User: The target is a DUF4087 domain-containing protein from Gammaproteobacteria. Its site mixes hydrophobic side chains, which favor burial, with charged groups and strand backbone, which need polar partners once water is displaced. How can an antibody Fv satisfy both?

Target sequence: MKYFVILVSCIIIFSLWPSWSDGPYEVYWIDGEKSLGYSLGEGAYIRRIESPRKMEANEKYISMYACPDDSCGFYYIDKTKDHQFAEASEFVFGPYTKAKFMELQQTMLLPKLDTE

Starting Fv: VH: DVQLQESGPSLVKPSQTLSLTCSVTGDSRRSNFWSWIRKFPGNRLEYMGYVTSSRLGLYNPSLKSRISITRDTSKNQYYLDLNSVTTEDTATYYCANGSLSYWGQGTLVTVSA VL: DIVLTQSPATLSVTPGNSVSLSCRASQSVEFLLHWYQQKSHESPRLLIKYADELESGIPSRFRGRGRGTRFRLSINSVETEDFGMYFCQQSSGSTLTFGGGTKLEIK

Computed backbone of the complex, before any changes:
């Protein structure tokens, strides 16, 4: 009984944790739609990108592969400039082709994405 | 581009609720939140708060007990409700996008008996 | 709240001369400081974002500088259409705040 309650509690807590996060940036779902957002706390977000598939972060940037409106491309966020009062278009950059994004990865030291 | 236009009463009596509408044309997809700002006589600007595309309003603490900012996504409209107004709430009210790069033309609201 | 103090309150200038307007923050806002112009009977107009980035469509005679707590807006060779109010605004704090404004008027 005691161990079952502890196990169930851990599962419930773990299920409420965001599936991906990096500081204020979290993946979230509204109406079955996946987004990456800037968290304001208490379940509130300002959207940065729709339909993220892959994300990697370093201290300065988030690299993303995402498919907003079913059109896929590569994106990055400049975390050093982004903030809770910014529009996404200010510090979310993209879409880029894979070739262009690999070029940016080298020149800006963006996090590498696992593109298997 | 985005165009914003405020509408609502120009005169409100003390203790009533001030209700304004912001109508947005040309763009919901490029902005994730919408703001209300007011300018008092004497040129003082005050940021009032915003509402996100997902529903939540976040407010200037000085107004938190009296303010509500909401939206109707089907009409591309955003609403300001300010409760229990006094003559000190007389101001020109503006709606704007989140980065404050697009502003409505403003509407003067006078609070007077 | 972060208090923004603008100086001078009024600045009189002959067209063709250059001016500099000051904005000081009560605590560091890093680069999150923006400048607006508001002419009589118009809405505020964004001039400079993020301390030094000129907004699209704004003449290059406007320049912003600063970081932390001290910021300036420069207008090189003031033109007659430049007269009006200028406000700084910060986006670093828990809420946005504006400075009290500087009135730029003809001498």

Reply: We can compare each trial with the baseline, the best design so far. All structures and effects on binding here are computed, and none is measured. H: and L: mark the binder's heavy and light chains, and residues without a prefix belong to the target. Numbering runs sequentially along each chain.

User: H:F33, in CDR-H1, rests against I46, F85 and A86. What does H:F33->L do?

Reply: The prediction is essentially level, so the baseline stays. Leucine reaches I46 and F85 but not A86, and the hydrogen bond from H:S31 to E87 disappears. A smaller hydrophobic side chain apparently does much of the ring's job.

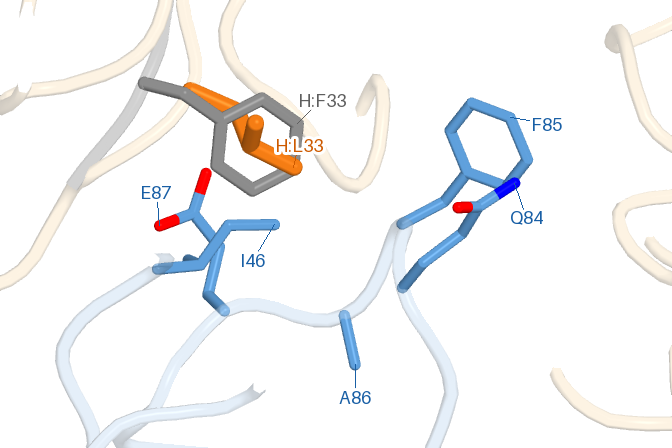
H:F33->L is shown with the old side chain in gray, the new one in orange, and target residues I46, Q84, F85, A86 and E87 in blue. The close-ups each come from a single predicted structure, whose polar contacts are dashed; only those that persist from model to model count as bonds in the text.

User: L:L96, in CDR-L3, also touches F85. What about L:L96->F?

Reply: The modelled interface deteriorates sharply, and the swap is dropped. No reliable bound arrangement emerges, so there are no new contacts to read. The ring may be too bulky for the space beside F85.

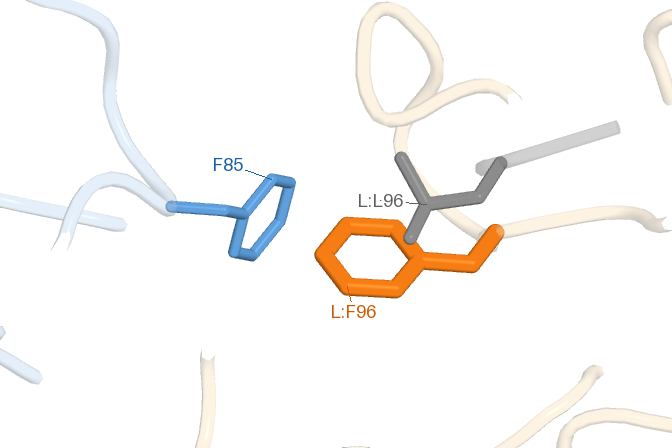
L:L96->F is shown beside target F85.

User: L:L32, in CDR-L1, lies against the target's H83. How does L:L32->Q fare?

Reply: It comes out ahead in the prediction and becomes the baseline. Glutamine still touches H83, while H:Y50 gains contact with I46 and L:S91 loses its packing against F85. An amide plausibly suits the polar histidine ring better than leucine does.

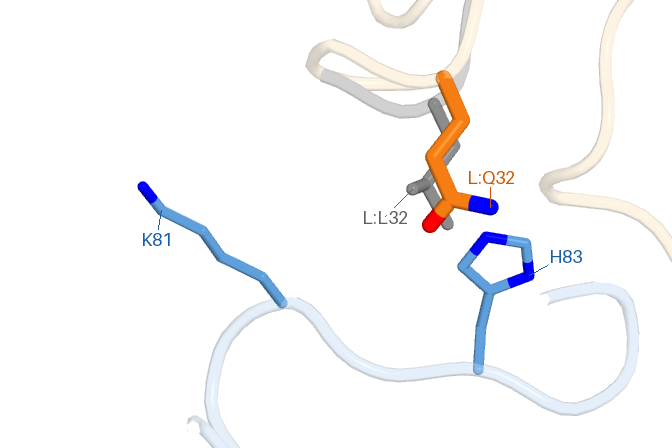
L:L32->Q is shown with target K81 and H83.

User: H:S31, in CDR-H1, hydrogen-bonds to E87. What happens with H:S31->L?

Reply: This trial falls far behind in the prediction, and the baseline is unchanged. The variant cannot be placed on the target with confidence. Leucine has no hydroxyl to offer E87, which may matter in this setting, but the cause is uncertain.

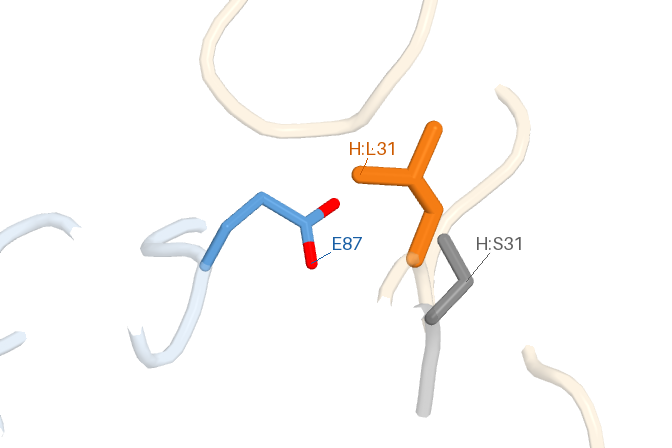
H:S31->L is shown near target E87.

User: With L:Q32 in place, H:F33 touches I46, F85, A86 and E87. What does H:F33->L do on this baseline?

Reply: The modelled interface neither improves nor deteriorates appreciably, so phenylalanine stays. Leucine retains I46 and F85, H:Y50 gains a hydrogen bond to the Q84 backbone, and H:L58 reaches F85. These gains may offset the loss of the H:R29 salt bridge to D69, the H:S31 bond to E87 and the H:N32 contact with R47.

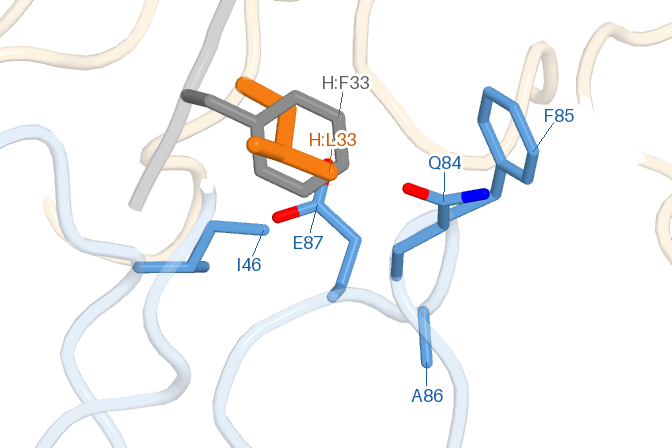
H:F33->L is shown among target I46, F85, A86 and E87.

User: H:N32, in CDR-H1, touches R47 and hydrogen-bonds to E87 through both side chain and backbone. H:T52, in CDR-H2, only grazes L40, Y45 and I46. What about H:N32->K/H:T52->A?

Reply: The pair comes out far behind in the prediction and is discarded. There is no dependable structure of the complex. Lysine could disrupt the bonds to E87 and repel R47, while alanine could alter its own loop, but this trial cannot separate those effects.

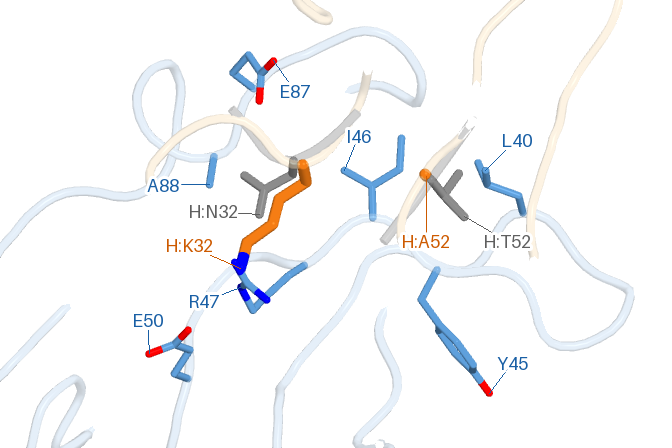
H:N32->K/H:T52->A is laid onto the earlier design's pose, near target L40, Y45, I46, R47 and E87.

User: H:S99, in CDR-H3, makes only faint contact with F85, E87 and E90. What follows from H:S99->N?

Reply: The modelled interface improves, and the swap joins the baseline. Asparagine lies against E87 and E90 and hydrogen-bonds to E90. Its extra reach probably brings a neutral donor to a carboxylate that serine hardly engages.

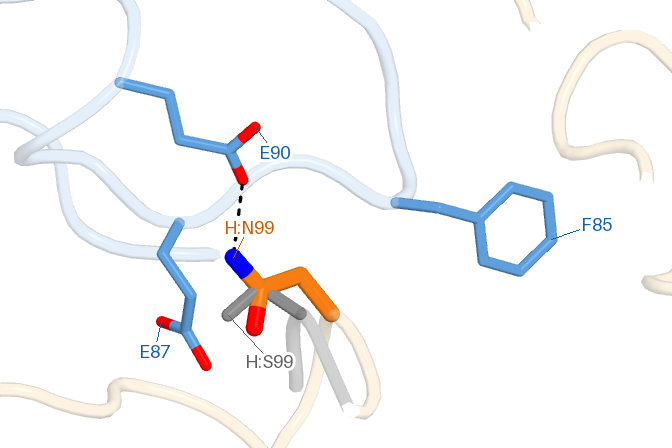
H:S99->N is shown with target F85, E87 and E90.

User: Returning to L:L96 and its contact with F85, what does L:L96->P do?

Reply: It roughly ties in the prediction, so the baseline holds. Proline touches F85 as leucine does. Given the phenylalanine result, this position seems to accept modest aliphatic side chains more readily than a large ring.

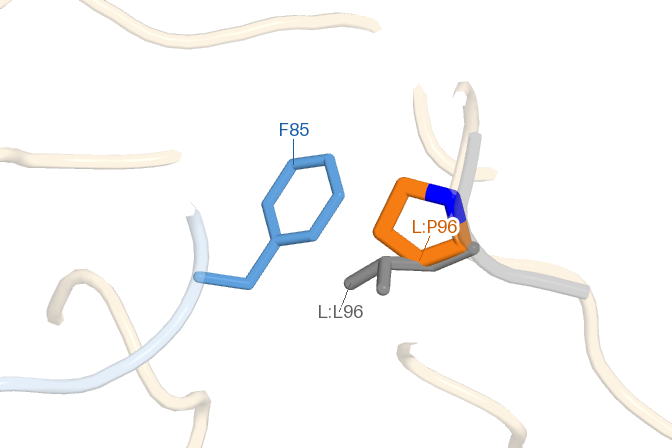
L:L96->P is shown next to target F85.

User: H:L56, in CDR-H2, touches A44, and L:L96 still meets F85. How does H:L56->I/L:L96->P compare?

Reply: It comes out ahead in the prediction, and both swaps are carried forward. Each residue keeps its partner, but new contacts appear along CDR-H2. H:S53 hydrogen-bonds to the R47 backbone, H:S54 to the G43 backbone, and H:R55 meets I30. Since proline alone is neutral on the same baseline, the gain points to isoleucine, by itself or in concert with proline. Its branching near the backbone may settle the loop against the target's strand.

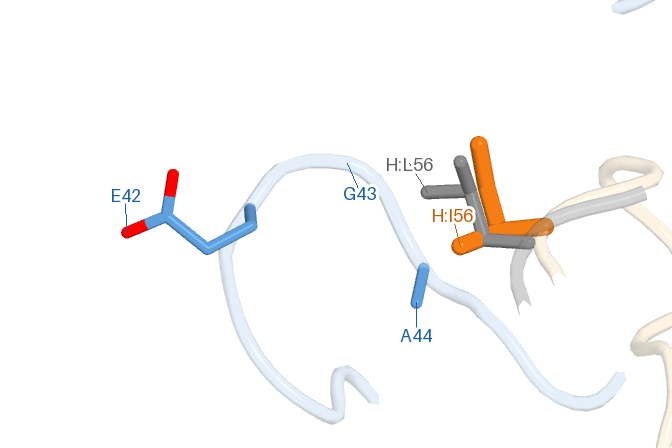
The H:L56->I swap is shown with target E42, G43 and A44.

User: H:S31 still bonds to E87, while L:S91, in CDR-L3, just brushes H83 and F85. What about H:S31->L/L:S91->D?

Reply: Together they improve the modelled interface and form the new baseline. L:D91 now sits against F85, H:L31 only skims R47 and E87, and the backbone bond from H:G98 to E87 is lost. These contacts do not explain the gain. H:S31->L alone fares badly on an earlier baseline, so either the aspartate or the intervening swaps may change its effect.

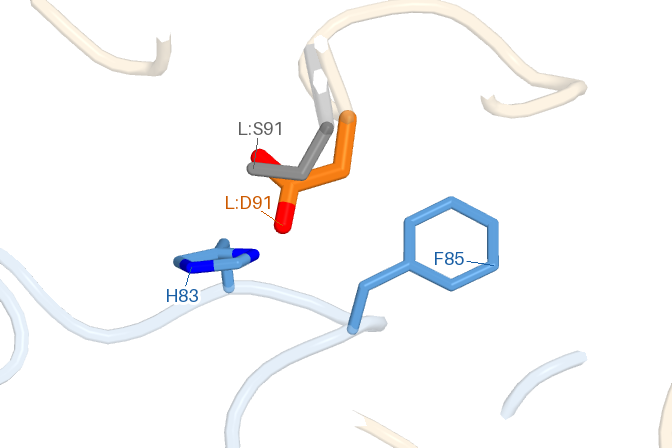
The L:S91->D swap is shown with target H83 and F85.

User: In CDR-H2, H:S53 pairs its backbone with that of Y45, touches I46 and R47, and bonds to the R47 backbone. H:L58 leans on L40. What does H:S53->I/H:L58->G give?

Reply: This pair comes out behind in the prediction and is not kept. Isoleucine has only marginal contact with Y28, Y45 and R47, and glycine has no lasting partner. H:S54 loses its backbone pairing and packing with Y45, and H:F33 loses A86. H:R29 and H:N32 gain bonds to R47, and H:T52 meets Y45, but these apparently cannot replace the strand pairing and the L40 contact. Either swap could be responsible.

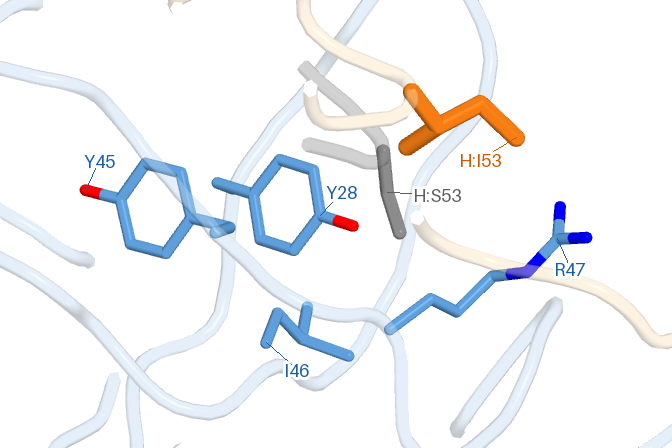
The H:S53->I swap is shown with target Y28, Y45, I46 and R47.

User: H:N32 now rests on R47 and hydrogen-bonds to R47 and E87, with its backbone also bonding to E87. What about H:N32->Q?

Reply: The modelled interface deteriorates greatly, so asparagine stays. Glutamine touches I46 and R47 and keeps the backbone bond to E87, but the side-chain hydrogen bonds vanish. The added methylene probably carries the amide out of position, so similar chemistry is not enough.

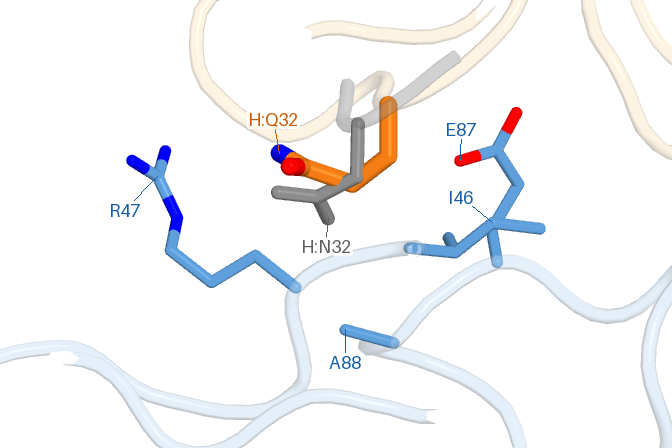
H:N32->Q is shown with target I46, R47, E87 and A88.

User: L:Y50, in CDR-L2, hydrogen-bonds to H83 and E90 and lies against E90 and F91 in a helix. How does L:Y50->N fare?

Reply: It lands far behind in the prediction and is set aside. Asparagine scarcely reaches those residues. Elsewhere, H:R29 gains a salt bridge to E50, and H:S54 loses its backbone pairing with Y45. Tyrosine likely suits this spot because its ring covers the helix while holding a hydroxyl out to polar partners.

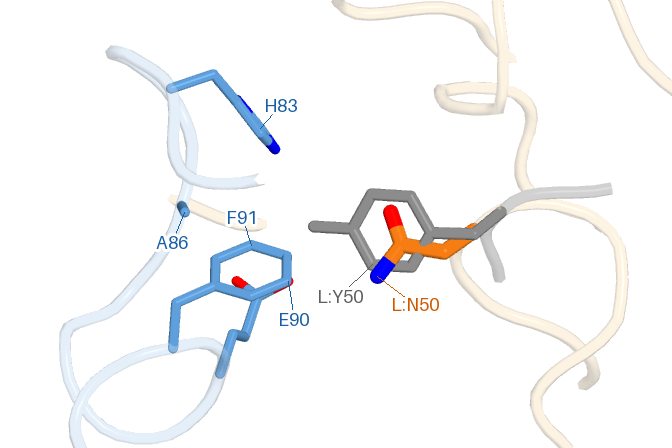
L:Y50->N is shown with target H83, A86, E90 and F91.

User: H:Y50, in CDR-H2, contacts L40 and F85, and H:N99 touches E87 and bonds to E90. What does H:Y50->K/H:N99->D do?

Reply: The prediction puts it far behind the baseline, and neither swap is kept. Both new residues lack stable contact with the target, and the H:R29 salt bridge to D69 is lost. Lysine is probably a poor match for a hydrophobic patch, and aspartate may be repelled by the glutamates, though their shares of the damage are unknown.

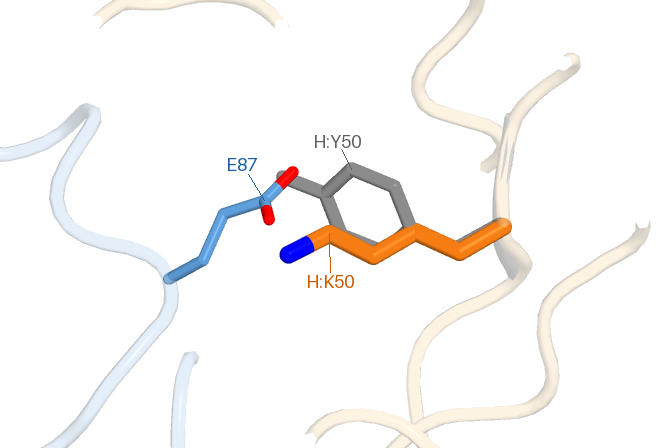
H:Y50->K is shown with target E87, with the old binder laid onto the new pose.

User: H:T52 sits at the fringe of L40, A44, Y45 and I46. What happens with H:T52->L?

Reply: The modelled interface deteriorates severely, and threonine remains. Leucine does engage L40 and I46, H:N32 gains contact with I46, and H:G98 regains its backbone bond to E87. However, the H:N32 bond to R47 moves from that residue's side chain to its backbone, H:R29 loses D69, and H:F33 loses A86. The added bulk may buy local contact by displacing its neighbors.

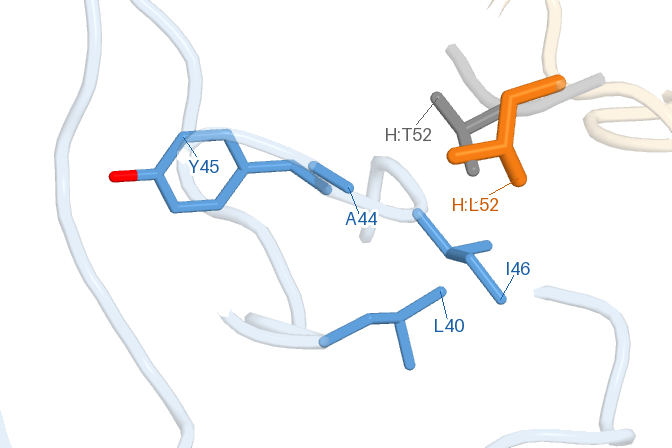
H:T52->L is shown with target L40, A44, Y45 and I46.

User: H:S54 bonds to the backbones of G43 and Y45, lies against Y45 and pairs with it backbone to backbone. H:I56 touches A44. What about H:S54->I/H:I56->T?

Reply: This trial comes out far behind in the prediction, leaving the baseline intact. H:I54 touches I30 and A44 without the serine's hydrogen bonds, while H:T56 keeps A44. H:S53 loses its bonds to Y45 and R47 and its contact with I46, although H:Y50 gains I46 and L:F31 gains K81. Loss of the strand pairing is the likely cost, but neither swap is tested alone.

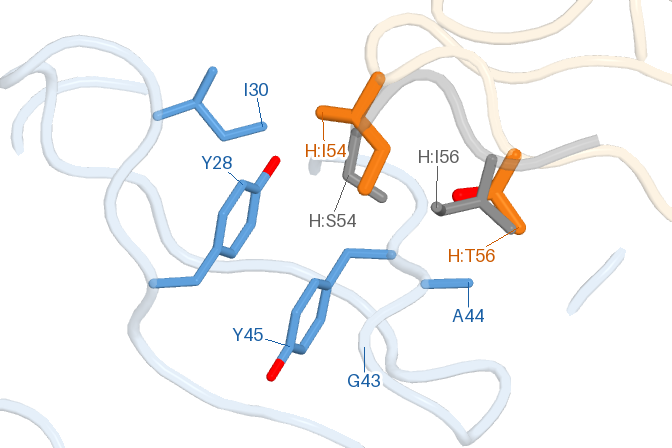
H:S54->I/H:I56->T is shown with target Y28, I30, G43, A44 and Y45.

User: Which design is best overall?

Reply: It is the one carrying H:S31->L/H:L56->I/H:S99->N/L:L32->Q/L:S91->D/L:L96->P. It comes out far ahead of the start in the prediction, with a confidently modelled interface.

Final Fv: VH: DVQLQESGPSLVKPSQTLSLTCSVTGDSRRLNFWSWIRKFPGNRLEYMGYVTSSRIGLYNPSLKSRISITRDTSKNQYYLDLNSVTTEDTATYYCANGNLSYWGQGTLVTVSA VL: DIVLTQSPATLSVTPGNSVSLSCRASQSVEFQLHWYQQKSHESPRLLIKYADELESGIPSRFRGRGRGTRFRLSINSVETEDFGMYFCQQDSGSTPTFGGGTKLEIK

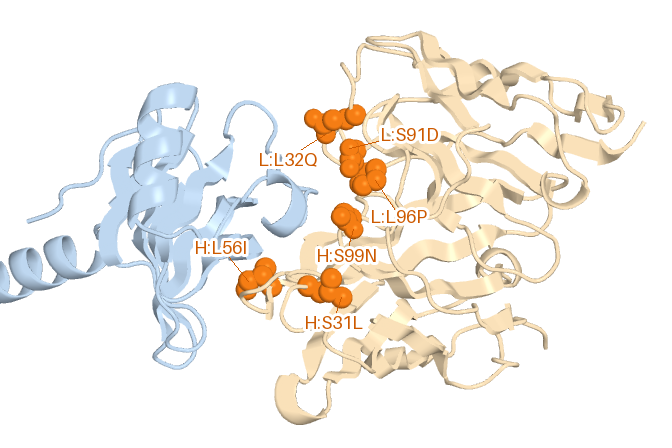
The final complex shows the target in pale blue and the binder in pale orange, with side chains that differ from the start as orange spheres.

User: What does this target want from a binder?

Reply: The predictions favor hydrophobic cover for L40, I46 and F85, bordered by well-placed hydrogen bonds. H:F33, H:Y50, H:L58 and L:P96 supply the cover, with leucine tolerated at H:33 and L:96. Along the target's G43 to R47 stretch, they favor small polar serines at H:53 and H:54, with isoleucine at H:56 beside A44.

For the polar side chains, they favor neutral partners of suitable length: asparagine at H:32 for R47 and E87, asparagine at H:99 for E90, glutamine at L:32 for H83, and tyrosine at L:50 for H83 and the helix. H:R29 and H:R55 add salt bridges to D69 and D31, though neither is varied.

They disfavor a large ring at L:96, leucine's bulk at H:52, a longer side chain at H:32 and a short one at L:50. With less certainty, since those swaps come in pairs, they also argue against hydrophobic replacements for the serines at H:53 and H:54, lysine at H:50, and an acid at H:99 facing the glutamates.